Engineer: How does a minibinder grip a helix rich in histidines and charged side chains, along with the greasy loop beside it? That is the problem at this site on bacterial polynucleotide kinase.

The target: MGGWIGVDLDGTLAEYDGWKGEEHIGKPIPAMVERVQQWLAKGYEVRVFTARVSTRESDELAAVKHAIHEWTKRHIGTPLVSTCSKDYAMVELWDDRCVQVIPNTGQPVDPDRAGRHRVGPDFLG

The starting binder: MRVEVEEVVVDGKTFTVEAYYSRRSVEIFVLRDGKVVGYADNVKPEDVRRTIEEGFKSGKFIDLLKRLDQ

Predicted complex (target, then binder):
Amino acid sequence: MGGWIGVDLDGTLAEYDGWKGEEHIGKPIPAMVERVQQWLAKGYEVRVFTARVSTRESDELAAVKHAIHEWTKRHIGTPLVSTCSKDYAMVELWDDRCVQVIPNTGQPVDPDRAGRHRVGPDFLG
Amino acid sequence: MRVEVEEVVVDGKTFTVEAYYSRRSVEIFVLRDGKVVGYADNVKPEDVRRTIEEGFKSGKFIDLLKRLDQ
């Protein structure tokens, strides 16, 4: 049974400096693109793991998925599957908005990043 | 993943059909004039041809195109 590596789009694979529409994806981040290309060359499956494909309107979802296929074809060299759901086969996730935990402990690998929030002060209360 | 692309003509209109094959399933996009007008997900590879034919026969892709053109 093969596994897949999940890679977030905005802020991880593509530059992000604000929402500019469902079909707009920023410039590729070279270090991450090169890393994905190396994984693909070794035979790993890579999927774009993104909230962009969580919409339920079918024509909007199709346009978003097509934009991601075109972006990954252009910048990585092959279209990648996109998803907003993980399953048993996801072996790791690369994301600028995650906190890695040490298994079975509840402890973050990097305590300085634990509990970090990216929303405004009023939202955090 | 592997991509197959073909052109289909229905009622004098040309559509581009793109099938993206992953390990276990296929995504199908139907385009007209650079816009996505049809989509099917989780299609089994053996069902790709039937899915495309049924989408055009039912008028599904043509109905979406009329909405975008209007």

Analyst: Shape and charge both need matching. All structures and binding changes here are computed predictions, unconfirmed by experiment.

Engineer: What do the binder swaps E18K and R23Q do?

Analyst: They are predicted to be neutral, so the start remains the reference, our best design so far. Lys18 keeps the hydrogen bond to target His66 and turns repulsion with target Glu70 into a salt bridge, but Gln23 loses the bridge to target Glu45. The effects may cancel.

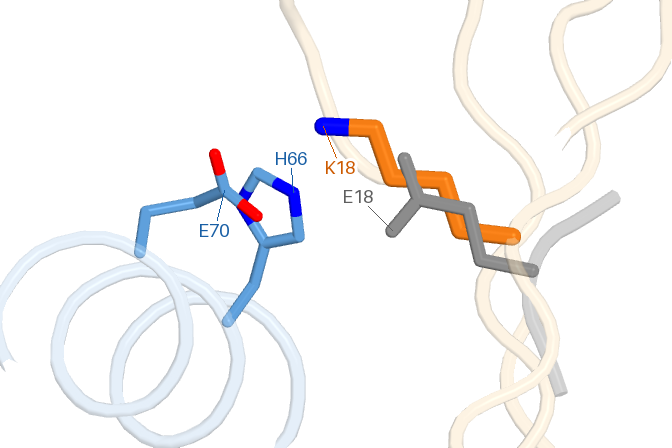
E18K beside target His66 and Glu70, with the old side chain gray, the new one orange and target residues blue. The close-ups each come from a single predicted structure, whose polar contacts are dashed; a bond that most other predictions lack is treated as absent in the text.

Engineer: And Y39V with R67E?

Analyst: That design comes out far behind, with no reliable placement. It removes a tyrosine lying against target Ala62 and Lys65, and reverses the charge paired with target Asp59. Either could be responsible.

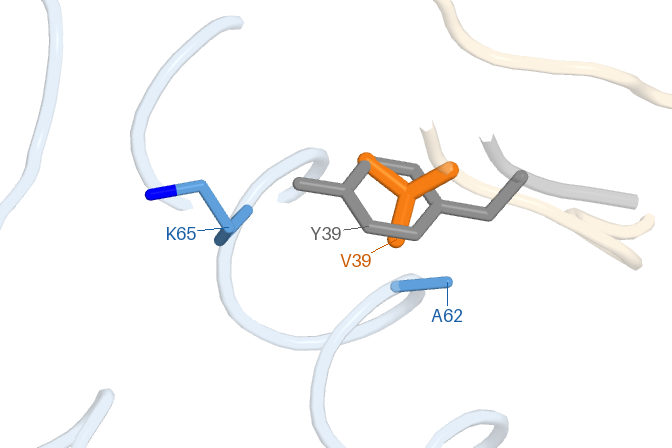
Y39V with target Ala62 and Lys65.

Engineer: What about R24E and I62K?

Analyst: The pair is predicted to be beneficial and becomes the reference. Binder Arg24 sits in a loop near target Arg47, so replacing it plausibly relieves repulsion. Neither new residue makes a lasting target contact, and their effects cannot be separated.

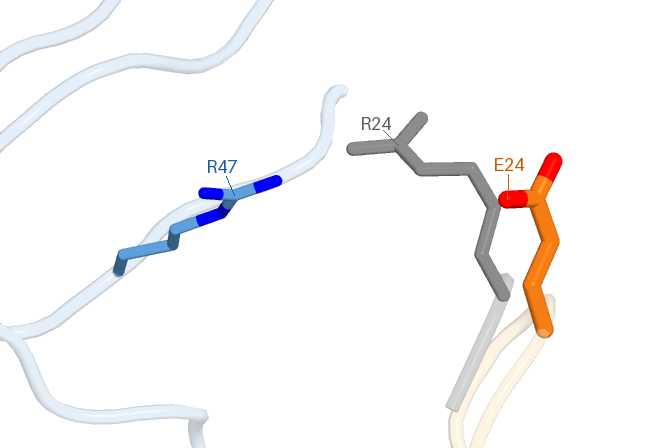
R24E with target Arg47.

Engineer: From there, L31S and R67N?

Analyst: They are predicted to be harmful. Serine gives up leucine's contact with target His66, while binder Val3 and Val36 lose target Pro79 and Ala62. Arg67 has no persistent partner in this reference, so lost packing seems the likelier cause.

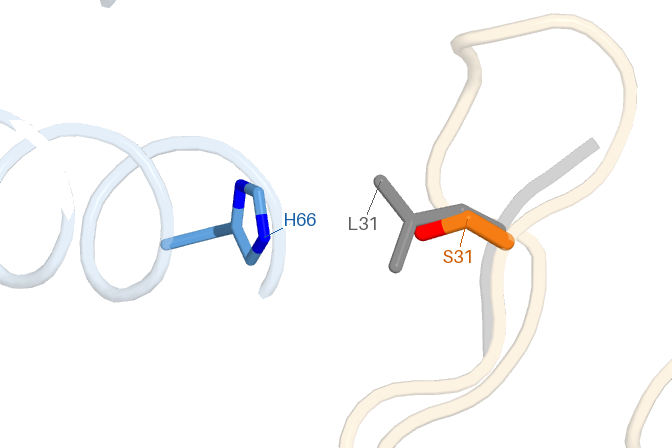
L31S with target His66.

Engineer: How about F29M with R67A?

Analyst: It is inferior by the score. From the binder's third strand, Phe29 covers target Ala62, Lys65, His66 and His69. Methionine misses Ala62 and may fit the helix less well than a flat ring. Position 67 has no steady contact either way.

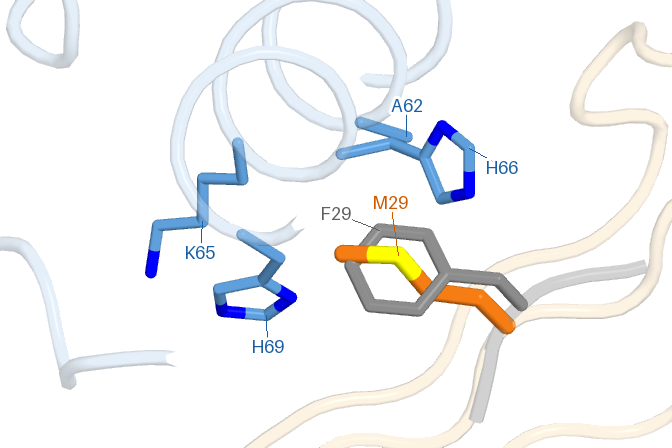
F29M with target Ala62, Lys65, His66 and His69.

Engineer: Suppose F29Y, Y39R and L64Y come together?

Analyst: They are predicted to be strongly deleterious. Tyr29 keeps the ring's contacts, and Tyr64 only grazes target Ser58 and Asp59. Arg39, however, puts positive charge beside target Lys65, which loses its salt bridge to binder Glu27. That may be the main cost, though binder Val3 also loses target Pro79.

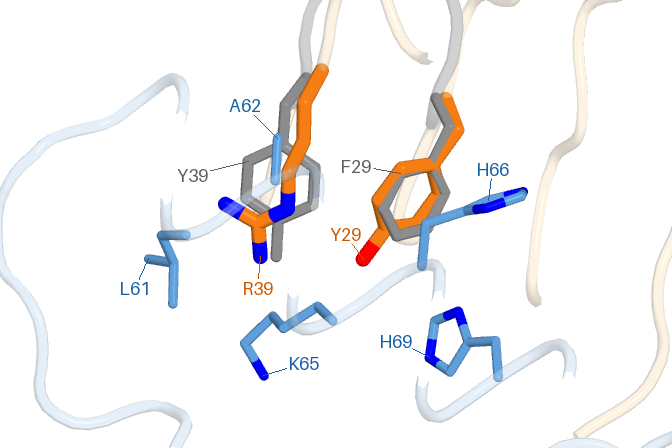
F29Y and Y39R with target Leu61, Ala62, Lys65, His66 and His69.

Engineer: What of Y20K, E27S and L64N?

Analyst: The design falls far behind in the prediction and has no dependable docking. In the reference, Tyr20 rests against target His69 and Pro79, while Glu27 pairs with target Lys65 and hydrogen-bonds to His69. Those losses probably outweigh Leu64's faint contact with target Asp59.

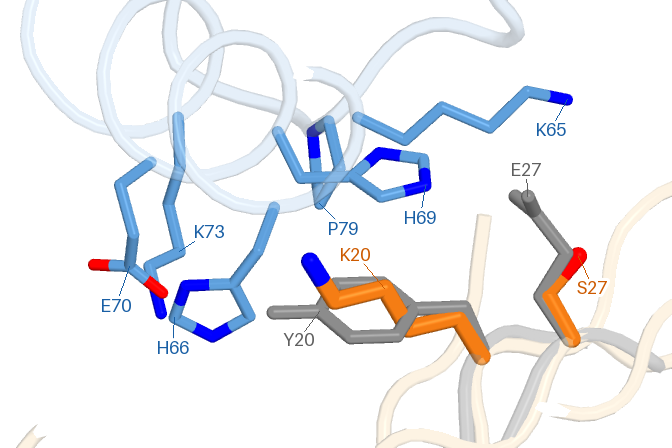
Y20K and E27S laid onto the earlier design's pose, with target Lys65, His66, His69, Glu70, Lys73 and Pro79.

Engineer: And Y20H, E27D and R67Y?

Analyst: These are predicted to be very harmful, again leaving the placement uncertain. A ring and an acid remain, but histidine may cover target Pro79 poorly, and aspartate may fall short of target Lys65. The share of R67Y is unknown.

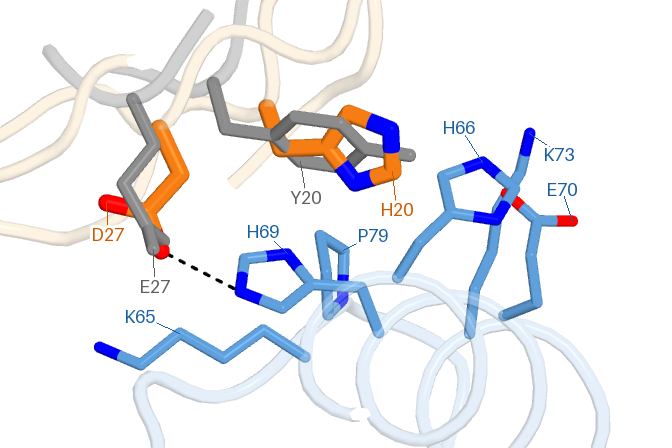
Y20H and E27D with target Lys65, His66, His69, Glu70, Lys73 and Pro79.

Engineer: What happens with M1Q, E18L and E27S?

Analyst: The result is far inferior by the score, without a trustworthy pose. Binder Met1 normally nestles among target His69, Pro79, Leu80 and Val81, which may suit polar glutamine less. The side-chain bonds of both glutamates go too, so no single swap can be blamed.

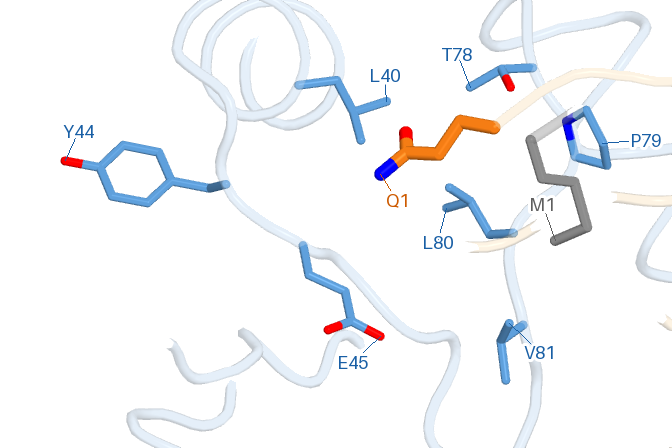
M1Q with target Leu40, Tyr44, Glu45, Thr78, Pro79, Leu80 and Val81.

Engineer: How do G12D, E18Y and R23G fare?

Analyst: They come out far behind. Tyr18 leans on target His66 instead of hydrogen-bonding to it. Gly23 forfeits the bridge to target Glu45 and a hydrogen bond to the backbone of the target's Met1. Those polar losses may explain it, as position 12 makes no steady contact.

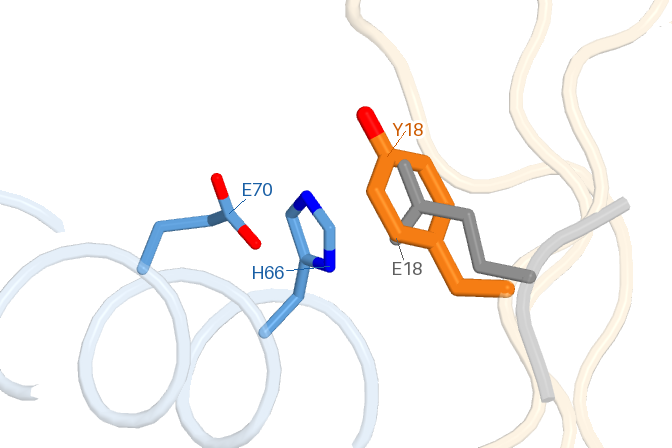
E18Y with target His66 and Glu70.

Engineer: E27R with Y39H?

Analyst: That is predicted to be severely deleterious, and no convincing complex emerges. Arginine would put positive charge where target Lys65 had an acidic partner, and histidine may supply less of tyrosine's packing against target Ala62 and Lys65.

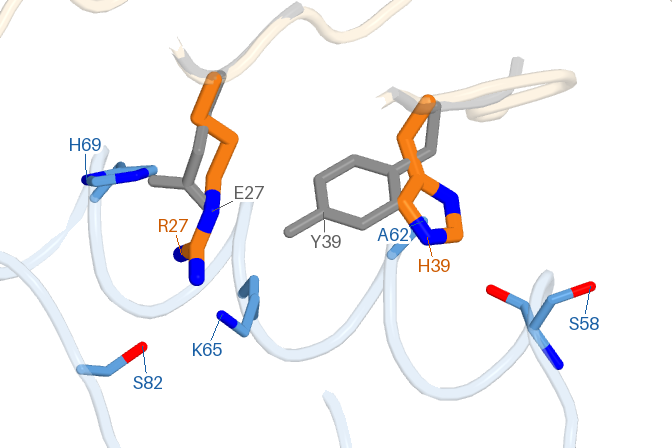
E27R and Y39H laid onto the earlier design's pose, with target Ser58, Ala62, Lys65, His69 and Ser82.

Engineer: And F29H with L64M?

Analyst: By the score it is much inferior, with its position unresolved. A smaller, more polar ring probably cannot replace Phe29 against the target helix, although the swap at the peripheral position 64 could contribute.

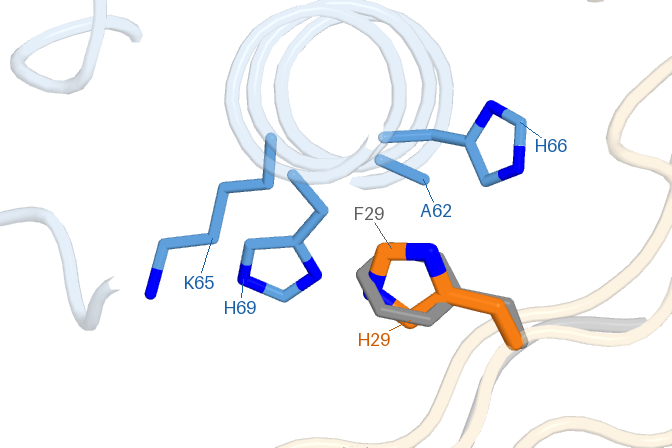
F29H with target Ala62, Lys65, His66 and His69.

Engineer: What about S22I, L64K and L68R?

Analyst: Together they are predicted to be very harmful. Ile22 gains packing against target Pro79 and Val81, and binder Arg23 against target Glu45. But binder Met1 loses target His69 and its backbone hydrogen bond to target Thr78, perhaps crowded by the isoleucine. Neither new positive charge finds a target partner.

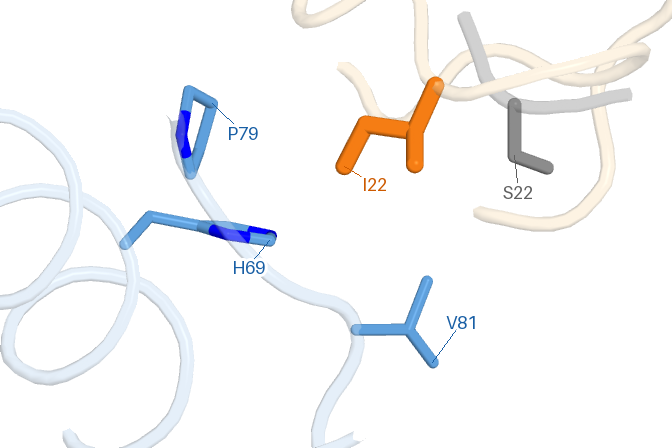
S22I with target His69, Pro79 and Val81.

Engineer: How about G38N, G59E and F61I?

Analyst: This design comes out ahead and becomes the reference. None of these positions, in the fourth strand and second helix, holds a target contact before or after, yet binder Lys60 gains a salt bridge to target Asp59. The helix may settle differently, but the contacts do not show why.

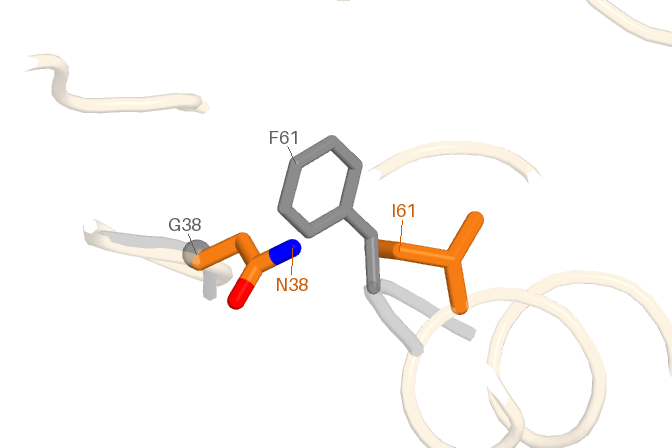
G38N and F61I, with no target residue close enough to be drawn.

Engineer: And S25G with D41E?

Analyst: The swaps are predicted to be helpful and are carried forward. Position 41 trades a salt bridge with target Lys65 for a light touch on target Leu61, and position 25 has no steady contact. Meanwhile binder Glu24 packs and pairs with target Arg47, and binder Tyr39 reaches Leu61. Glycine may let the neighboring loop adjust.

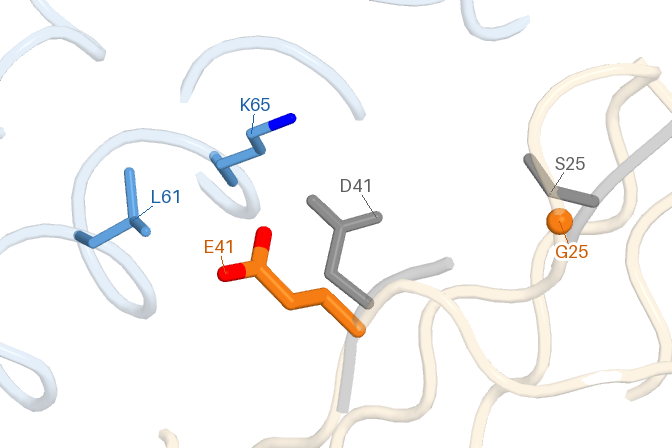
D41E and S25G with target Leu61 and Lys65.

Engineer: What do E18R, L31I and E41T give?

Analyst: They land far behind in the prediction. Arg18 bridges to target Glu70, but loses the hydrogen bond to target His66 and approaches target Lys73. Ile31 still meets His66, while Thr41 has no lasting contact. Binder Met1 loses target His69 and its backbone bonds to target Thr78 and Pro79, suggesting a shifted fit.

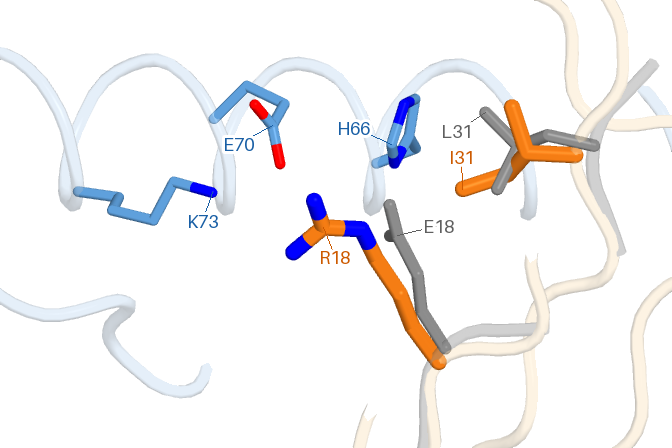
E18R and L31I with target His66, Glu70 and Lys73.

Engineer: Which design is best overall?

Analyst: The one carrying R24E, S25G, G38N, D41E, G59E, F61I and I62K. It is far superior to the start by the score, with a confidently predicted interface.

Its sequence: MRVEVEEVVVDGKTFTVEAYYSREGVEIFVLRDGKVVNYAENVKPEDVRRTIEEGFKSEKIKDLLKRLDQ

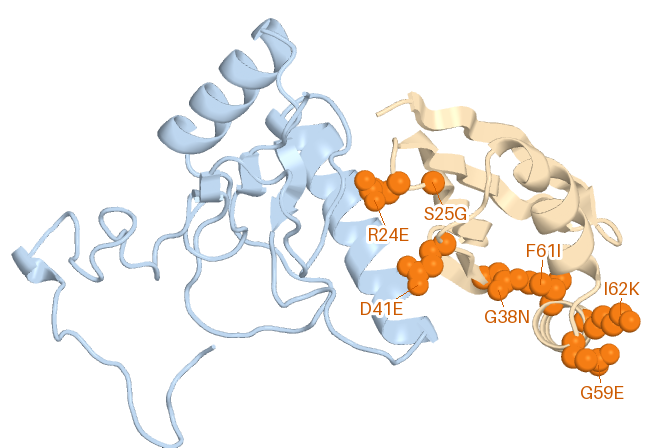
The final complex, with the target pale blue, the binder pale orange and side chains that differ from the start as orange spheres.

Engineer: So what does this target want from a binder?

Analyst: The predictions favor a hydrophobic face. Binder Phe29, Leu31, Val36 and Tyr39 lie along the target helix, while binder Met1, Val3 and Tyr20 gather around target Pro79. They also favor matched charges: binder Glu27 with target Lys65, binder Glu24 with target Arg47, and binder Lys60 with target Asp59. Binder position 18 appears to accept either charge while it hydrogen-bonds to target His66.

They disfavor smaller or more polar replacements for the aromatics, shortening Glu27, positive charge near target Lys65, and disturbing binder Met1. Because the swaps come in groups, these are inferences, but the predicted gains all come from keeping that central face and adjusting its surroundings.